Side-chain edits to a minibinder against a Micromonospora protein

A lone glutamate, the only acidic residue in a site bearing several arginines, lay on a strand of the target, a septum formation-related domain-containing protein from Micromonospora. All structures and outcomes described here were computed, and none came from an experiment.

Target sequence: MLPGCAAGDVRLPAGAHCASELECYGPVRLRRDRAEATRVPCDGRHTWETYAEGDLPAALAGAGHGAVVADPAIQQVCNLSTFRLASGMPQATGWNLEVLPPAGTELDRTYRCLAGRGVDALAVPTLTGR

Starting binder, 73 residues: GITVTVDAARIVSVEVDDDDPDFLHVRLIIRDPDDDDEYIEWANVRKSEGTITAYGYRFEFDADEGSLIIREA

Modelled complex:
Amino acid sequence: MLPGCAAGDVRLPAGAHCASELECYGPVRLRRDRAEATRVPCDGRHTWETYAEGDLPAALAGAGHGAVVADPAIQQVCNLSTFRLASGMPQATGWNLEVLPPAGTELDRTYRCLAGRGVDALAVPTLTGR
Amino acid sequence: GITVTVDAARIVSVEVDDDDPDFLHVRLIIRDPDDDDEYIEWANVRKSEGTITAYGYRFEFDADEGSLIIREA
Repeated sequence: MLPGCAAGDVRLPAGAHCASELECYGPVRLRRDRAEATRVPCDGRHTWETYAEGDLPAALAGAGHGAVVADPAIQQVCNLSTFRLASGMPQATGWNLEVLPPAGTELDRTYRCLAGRGVDALAVPTLTGR
Repeated sequence: GITVTVDAARIVSVEVDDDDPDFLHVRLIIRDPDDDDEYIEWANVRKSEGTITAYGYRFEFDADEGSLIIREA
């Protein structure tokens, strides 16, 4: 669990919640505007770490990645402010933020807010070590 | 803003974020040479240096002209 999430006092935006366990991913793939990423061990090389999650609004069901990323409800959760609160990092210089929508396979409607520093640039659970 | 010139056939999309005083944050969508998959990659170009190489591409930022050139490295 990320340091900001474990503190108990952190106030994430409405609709956001912390992951129950650390999640790490490889690069995000797009196929016809559908986003996928392979979950990988956080102690191996990885590209993204999840810093927050939310439930995809019903209005975005079936929407392409671009539409999900641009939607104000997603932008209110997956943003720099949430990254700093959840991770406990005082500065975000050099961190890039991305959104991973749910796979669209039915039962899991959770989107992930991802933070990273480049392909395979992370090799430890970076956000938990802060 | 920033005028972007892309001379790289596999780059499908470029978005530039200029809010960071030290870095130009460049989001790329790059087509995989082996199939139809695309990847989202981010490159941070330090404004004081103006050039980097990442993902097989050269990024050349000219702060005076407000231009970014991305080409095969």

Initially, the binder's fourth strand paired with a target strand, through backbone hydrogen bonds from Glu38 and Ile40 to target Leu30 and Val28. Binder Arg27 and Trp42 both engaged the glutamate, target Glu98. Each round edited the best design so far, the incumbent, and was judged against it. Edits were carried forward only where stated.

Round 1. For the Asp20→Thr, Asp37→Glu and Tyr39→Phe variant, predicted binding deteriorated sharply. Binder loop residue Asp37 had formed salt bridges with target Arg29 and Arg31, Tyr39 had rested against that same Arg29, and Asp20 had grazed target Thr93 and Gly94. The variant could not be placed reliably, leaving the cause unresolved.

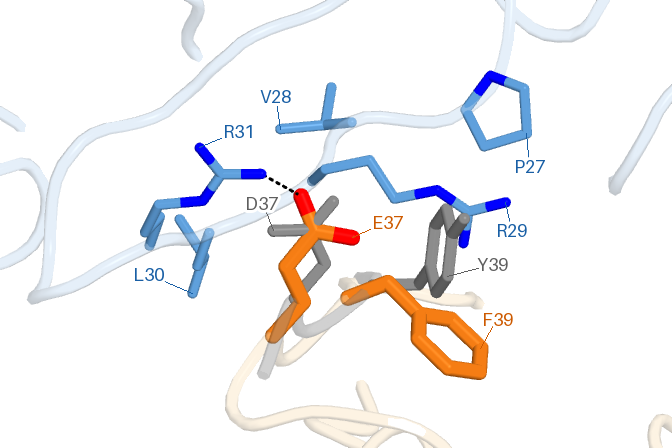
Asp37→Glu and Tyr39→Phe near target Arg29 and Arg31, with old side chains gray, new ones orange and target residues blue. Only one of the repeated predictions is pictured each time, with dashes for its possible hydrogen bonds; the text follows the consensus of the predictions, so the two can differ.

Round 2. The Asp22→Leu and Tyr39→Trp variant showed much better predicted binding. On the fourth strand, tryptophan covered target Pro27, Val28 and Arg29, where tyrosine had reached only Arg29. In the loop, leucine met target Thr93, whereas aspartate had lacked a steady partner. Either edit may have helped by burying more nonpolar surface, and both were carried forward.

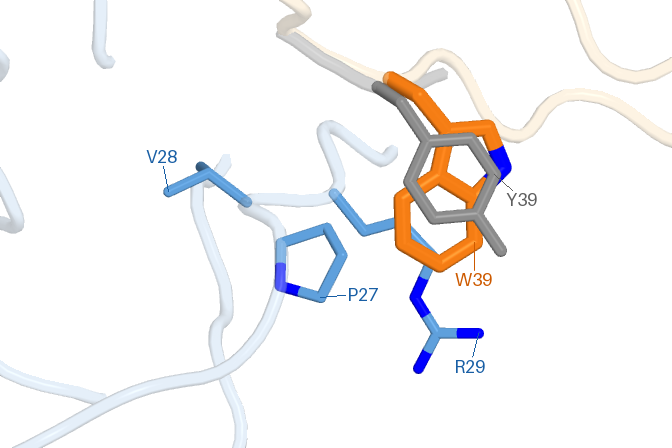
Tyr39→Trp with target Pro27, Val28 and Arg29.

Round 3. The Asp19→Ser and His25→Asn edits seemed to hurt modelled binding badly. The third-strand histidine had lain against target Gly94 and hydrogen-bonded to target Asn96 and the Trp95 backbone. Asparagine, perhaps too short, kept none of this, and binder Trp42 also lost its bond to target Glu98. Loop position 19 had no lasting contact in either form.

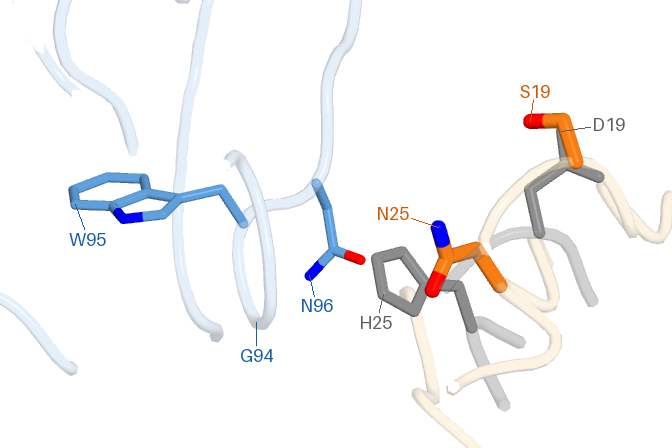
His25→Asn and Asp19→Ser with target Gly94, Trp95 and Asn96.

Round 4. For Phe23→Tyr, His25→Tyr and Tyr55→Leu, the computed verdict was an impaired binder. Tyr23 kept target Thr93 but lost Gly94, while Tyr25 traded histidine's hydrogen bonds for one to the target Gly94 backbone. Leu55 gave up target Val119, and binder Asp20 and Leu22 lost contacts too, so the cost may have been shared.

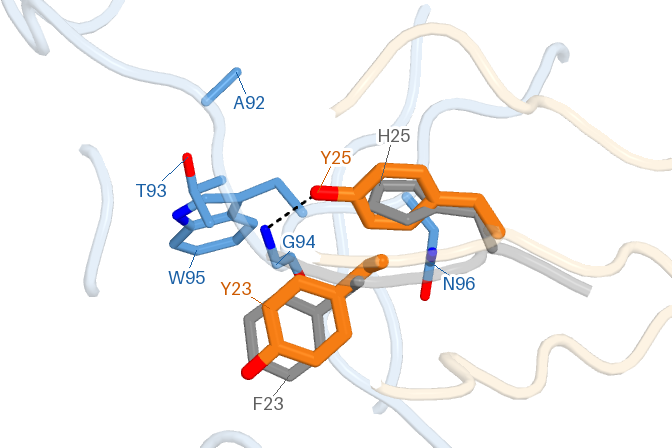
His25→Tyr and Phe23→Tyr beside target Ala92 through Asn96.

Round 5. The binder with His25→Asn, Trp39→Tyr and Tyr55→Phe was a far weaker predicted hit than the incumbent. The replaced residues had engaged separate target patches: Gly94 to Asn96, Pro27 to Arg29, and Val119. No dependable complex emerged, possibly because all were disturbed together.

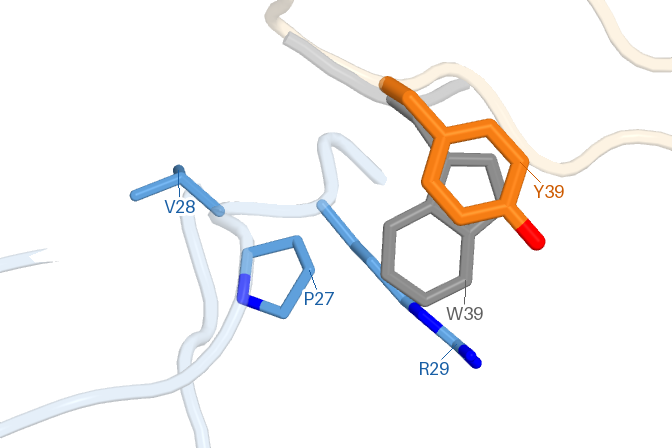
Trp39→Tyr with target Pro27, Val28 and Arg29.

Round 6. Under Trp42→Lys and Asn44→Phe, modelled binding was much worse. On the fourth strand, Trp42 had pressed against target Trp48 and Asn96 while bonding to Glu98, and Asn44 had hydrogen-bonded to target Gly94 and Asn96. Lysine lacks the broad ring and phenylalanine the polar amide, which may explain why the variant's placement was uncertain.

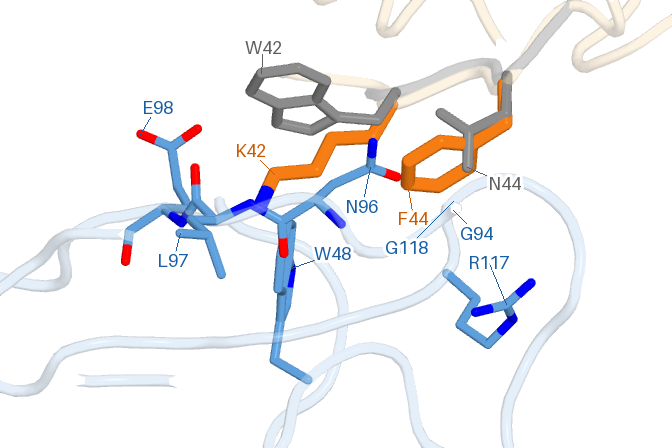
Trp42→Lys and Asn44→Phe, overlaid on the earlier design's pose, with target Trp48, Gly94, Asn96 and Glu98.

Round 7. For the His25→Leu, Phe61→Tyr and Glu72→Pro variant, predicted binding improved. Leucine stayed against target Gly94 without histidine's hydrogen bonds, suggesting that nonpolar contact sufficed there. Binder Pro21 took over from Leu22 and Phe23 at target Thr93. Positions 61 and 72, on the sixth and seventh strands, had no steady target partner before or after. The contacts did not clearly explain the gain, and all three edits were carried forward.

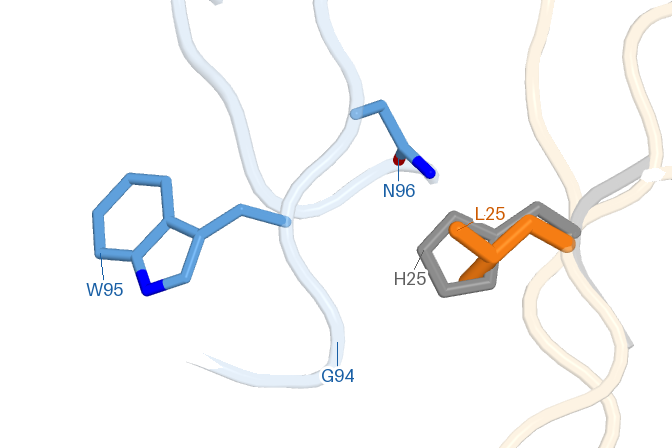
His25→Leu with target Gly94, Trp95 and Asn96.

Round 8. The Arg27→Tyr and Asp36→Glu variant showed far poorer predicted binding, with no trustworthy docked arrangement. Third-strand Arg27 had formed a salt bridge with target Glu98, which neutral tyrosine cannot reproduce. That seemed the likelier cause, since binder loop residue Asp36 had made no consistent contact.

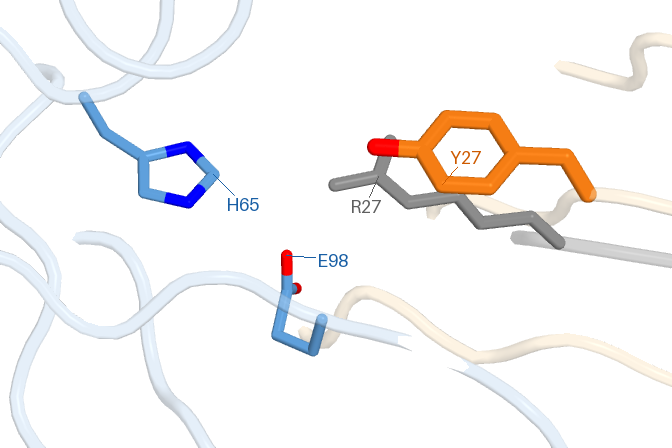
Arg27→Tyr with target His65 and Glu98.

Round 9. The Trp42→Tyr and Asn44→Lys edits appeared to do severe harm to computed binding. A smaller ring may have covered target Trp48, Asn96 and Glu98 less well, and lysine may have fitted poorly where asparagine had bonded to target Gly94 and Asn96. The complex was too uncertain to check either idea.

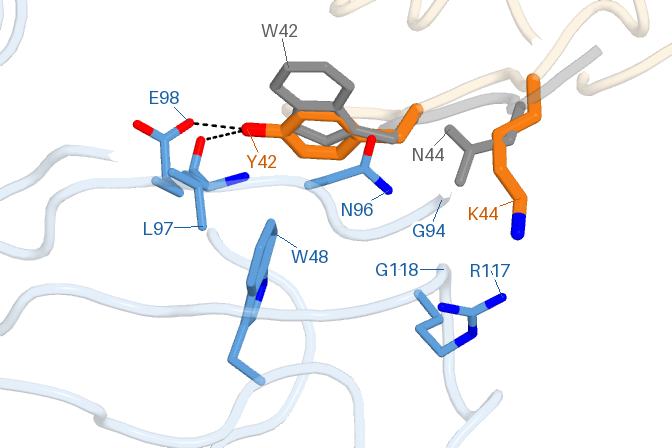
Trp42→Tyr and Asn44→Lys with target Trp48, Gly94, Asn96 and Glu98.

Round 10. For Asp20→Asn and Leu25→Ser, the prediction was a greatly impaired binder. Asp20 had touched target Thr93 and hydrogen-bonded to the Gly94 backbone, but asparagine only brushed Thr93. Serine lost leucine's contact with target Gly94 and scarcely reached Asn96. Binder Phe23 also left that glycine, suggesting a loosened hold on the target loop.

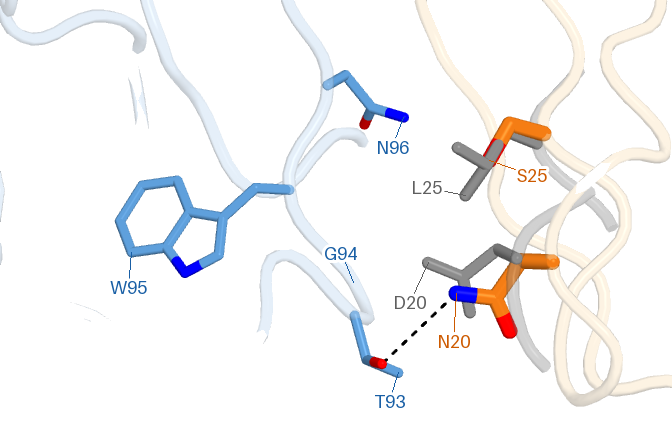
Asp20→Asn and Leu25→Ser beside target Thr93 through Asn96.

Round 11. The binder with Ile29→Val, Glu38→Asp and Ala54→Tyr was expected to be a much weaker hit than the incumbent. On the third strand, the shorter valine hardly reached target Leu30, against which isoleucine had sat, and binder Trp42 lost its bond to target Glu98. These losses may have outweighed a new hydrogen bond from Tyr54 to the target Val119 backbone. Asp38 preserved the strand pairing.

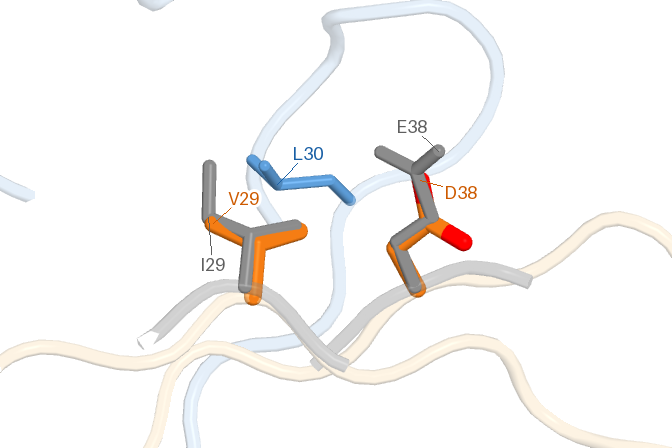
Glu38→Asp and Ile29→Val with target Leu30.

Round 12. Under the loop edits Asp20→Arg and Leu22→Ile, predicted binding was worse. Arginine left target Thr93 and Gly94 to reach target Leu80 and the backbones of Ala92 and Trp95. Isoleucine sat more firmly on target Thr93 than leucine had, but binder Pro21 and Leu25 lost their contacts. The new arrangement apparently did not make up for the old.

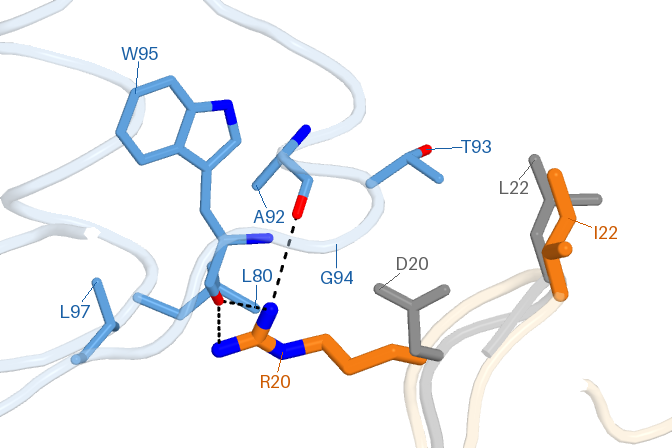
Asp20→Arg and Leu22→Ile with target Leu80 and Ala92 through Trp95.

Round 13. For the Phe23→Tyr, Leu25→Asn and Asn44→Thr variant, modelled binding deteriorated steeply. All three original residues had converged on target Gly94. No reliable placement was found, perhaps because greater polarity at 23 and 25, with shorter reach at 44, spoiled that fit.

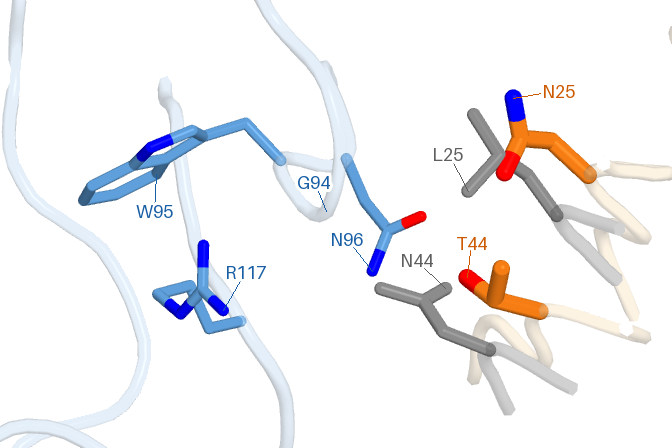
Asn44→Thr and Leu25→Asn with target Gly94, Trp95 and Asn96.

Round 14. The Asp20→Lys and Leu25→Phe variant showed much poorer computed binding. Phenylalanine still met target Gly94, but lysine lost aspartate's contacts with target Thr93 and Gly94. Unlike a carboxylate, its charged tip cannot accept a backbone hydrogen bond, although extra bulk at 25 may also have mattered.

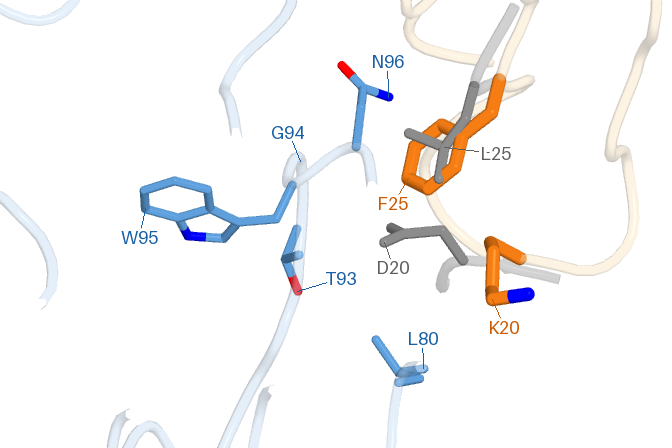
Leu25→Phe and Asp20→Lys beside target Thr93 through Asn96.

Round 15. The Ala54→Val and Tyr55→Ile edits seemed to hurt predicted binding. The loop tyrosine had leaned on target Val119, which the fifth-strand alanine just grazed. Neither replacement held that contact, suggesting that a branched aliphatic chain lacked the ring's reach.

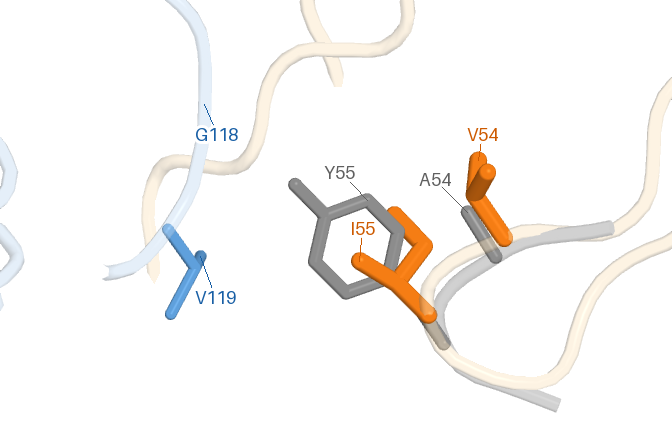
Tyr55→Ile and Ala54→Val with target Gly118 and Val119.

Round 16. For Pro21→Met and Ile52→Arg, the modelled verdict was a severely impaired binder, with no well-defined position on the target. Proline had rested on target Thr93, and the fifth-strand isoleucine had skimmed target Val119. A floppier loop or a misplaced charge could have been responsible, but these modest contacts left the size of the loss unexplained.

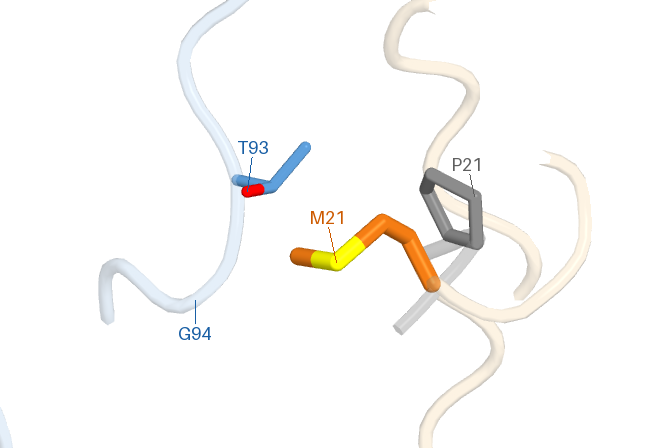
Pro21→Met, overlaid on the earlier design's pose, with target Thr93 and Gly94.

Round 17. The binder with Trp39→Tyr, Trp42→Tyr and Tyr55→Pro was a far weaker computed hit than the incumbent. Tyr42 retained most of tryptophan's interactions and added a hydrogen bond to the target Leu97 backbone. However, Tyr39 lost target Pro27 and Val28, and Pro55 lost target Val119, pointing to reduced aromatic coverage as a possible cause.

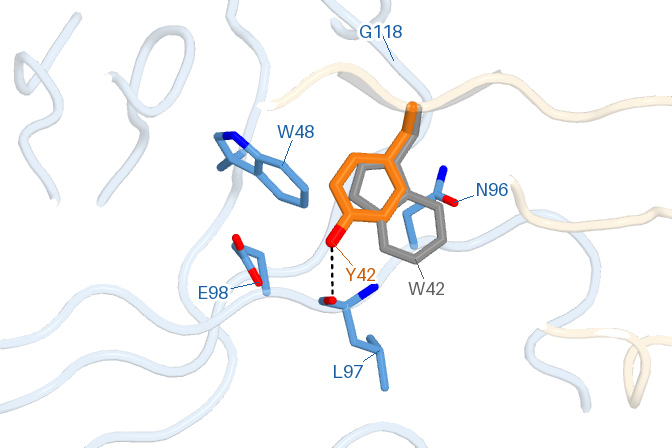
Trp42→Tyr with target Trp48, Asn96, Leu97 and Glu98.

Round 18. Under Asp37→Gln and Glu38→Gly, expected binding was worse. Neutral glutamine forfeited the salt bridges to target Arg29 and Arg31, and a new one from binder Asp36 to target Arg32 apparently did not compensate. Glycine kept the backbone bond to target Leu30 but may have made the strand more flexible.

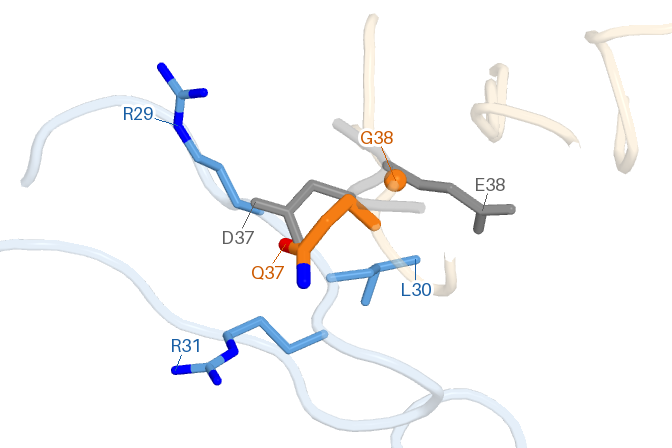
Asp37→Gln and Glu38→Gly with target Arg29, Leu30 and Arg31.

The best design came from round 7 and carried Asp22→Leu, His25→Leu, Tyr39→Trp, Phe61→Tyr and Glu72→Pro. It was predicted to bind far better than the starting design, through a confidently modelled interface.

Final sequence: GITVTVDAARIVSVEVDDDDPLFLLVRLIIRDPDDDDEWIEWANVRKSEGTITAYGYRFEYDADEGSLIIRPA

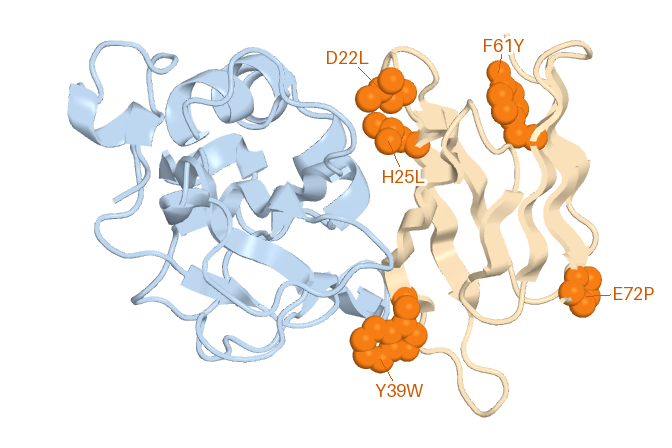
The whole final complex, with the target pale blue, the binder pale orange and side chains differing from the start as orange spheres.

Overall, the predictions favored a binder strand paired with target Val28 and Leu30 through positions 38 and 40, supported by isoleucines at 29 and 40. They preferred tryptophan at 39, over target Pro27 to Arg29, and at 42, against target Trp48, Asn96 and Glu98. Charges were complementary, with binder Arg27 facing target Glu98 and binder Asp37 facing target Arg29 and Arg31. Around target Thr93 and Gly94, the favored binder combined nonpolar Pro21, Phe23 and Leu25 with hydrogen bonds from Asp20 and Asn44, while its Tyr55 covered target Val119.

The predictions disfavored variants that neutralized positions 27 or 37, shrank the tryptophans, placed a small polar residue at 25, or replaced Asp20, Asn44 or Tyr55. Because every round combined edits, these preferences for individual positions remained inferences.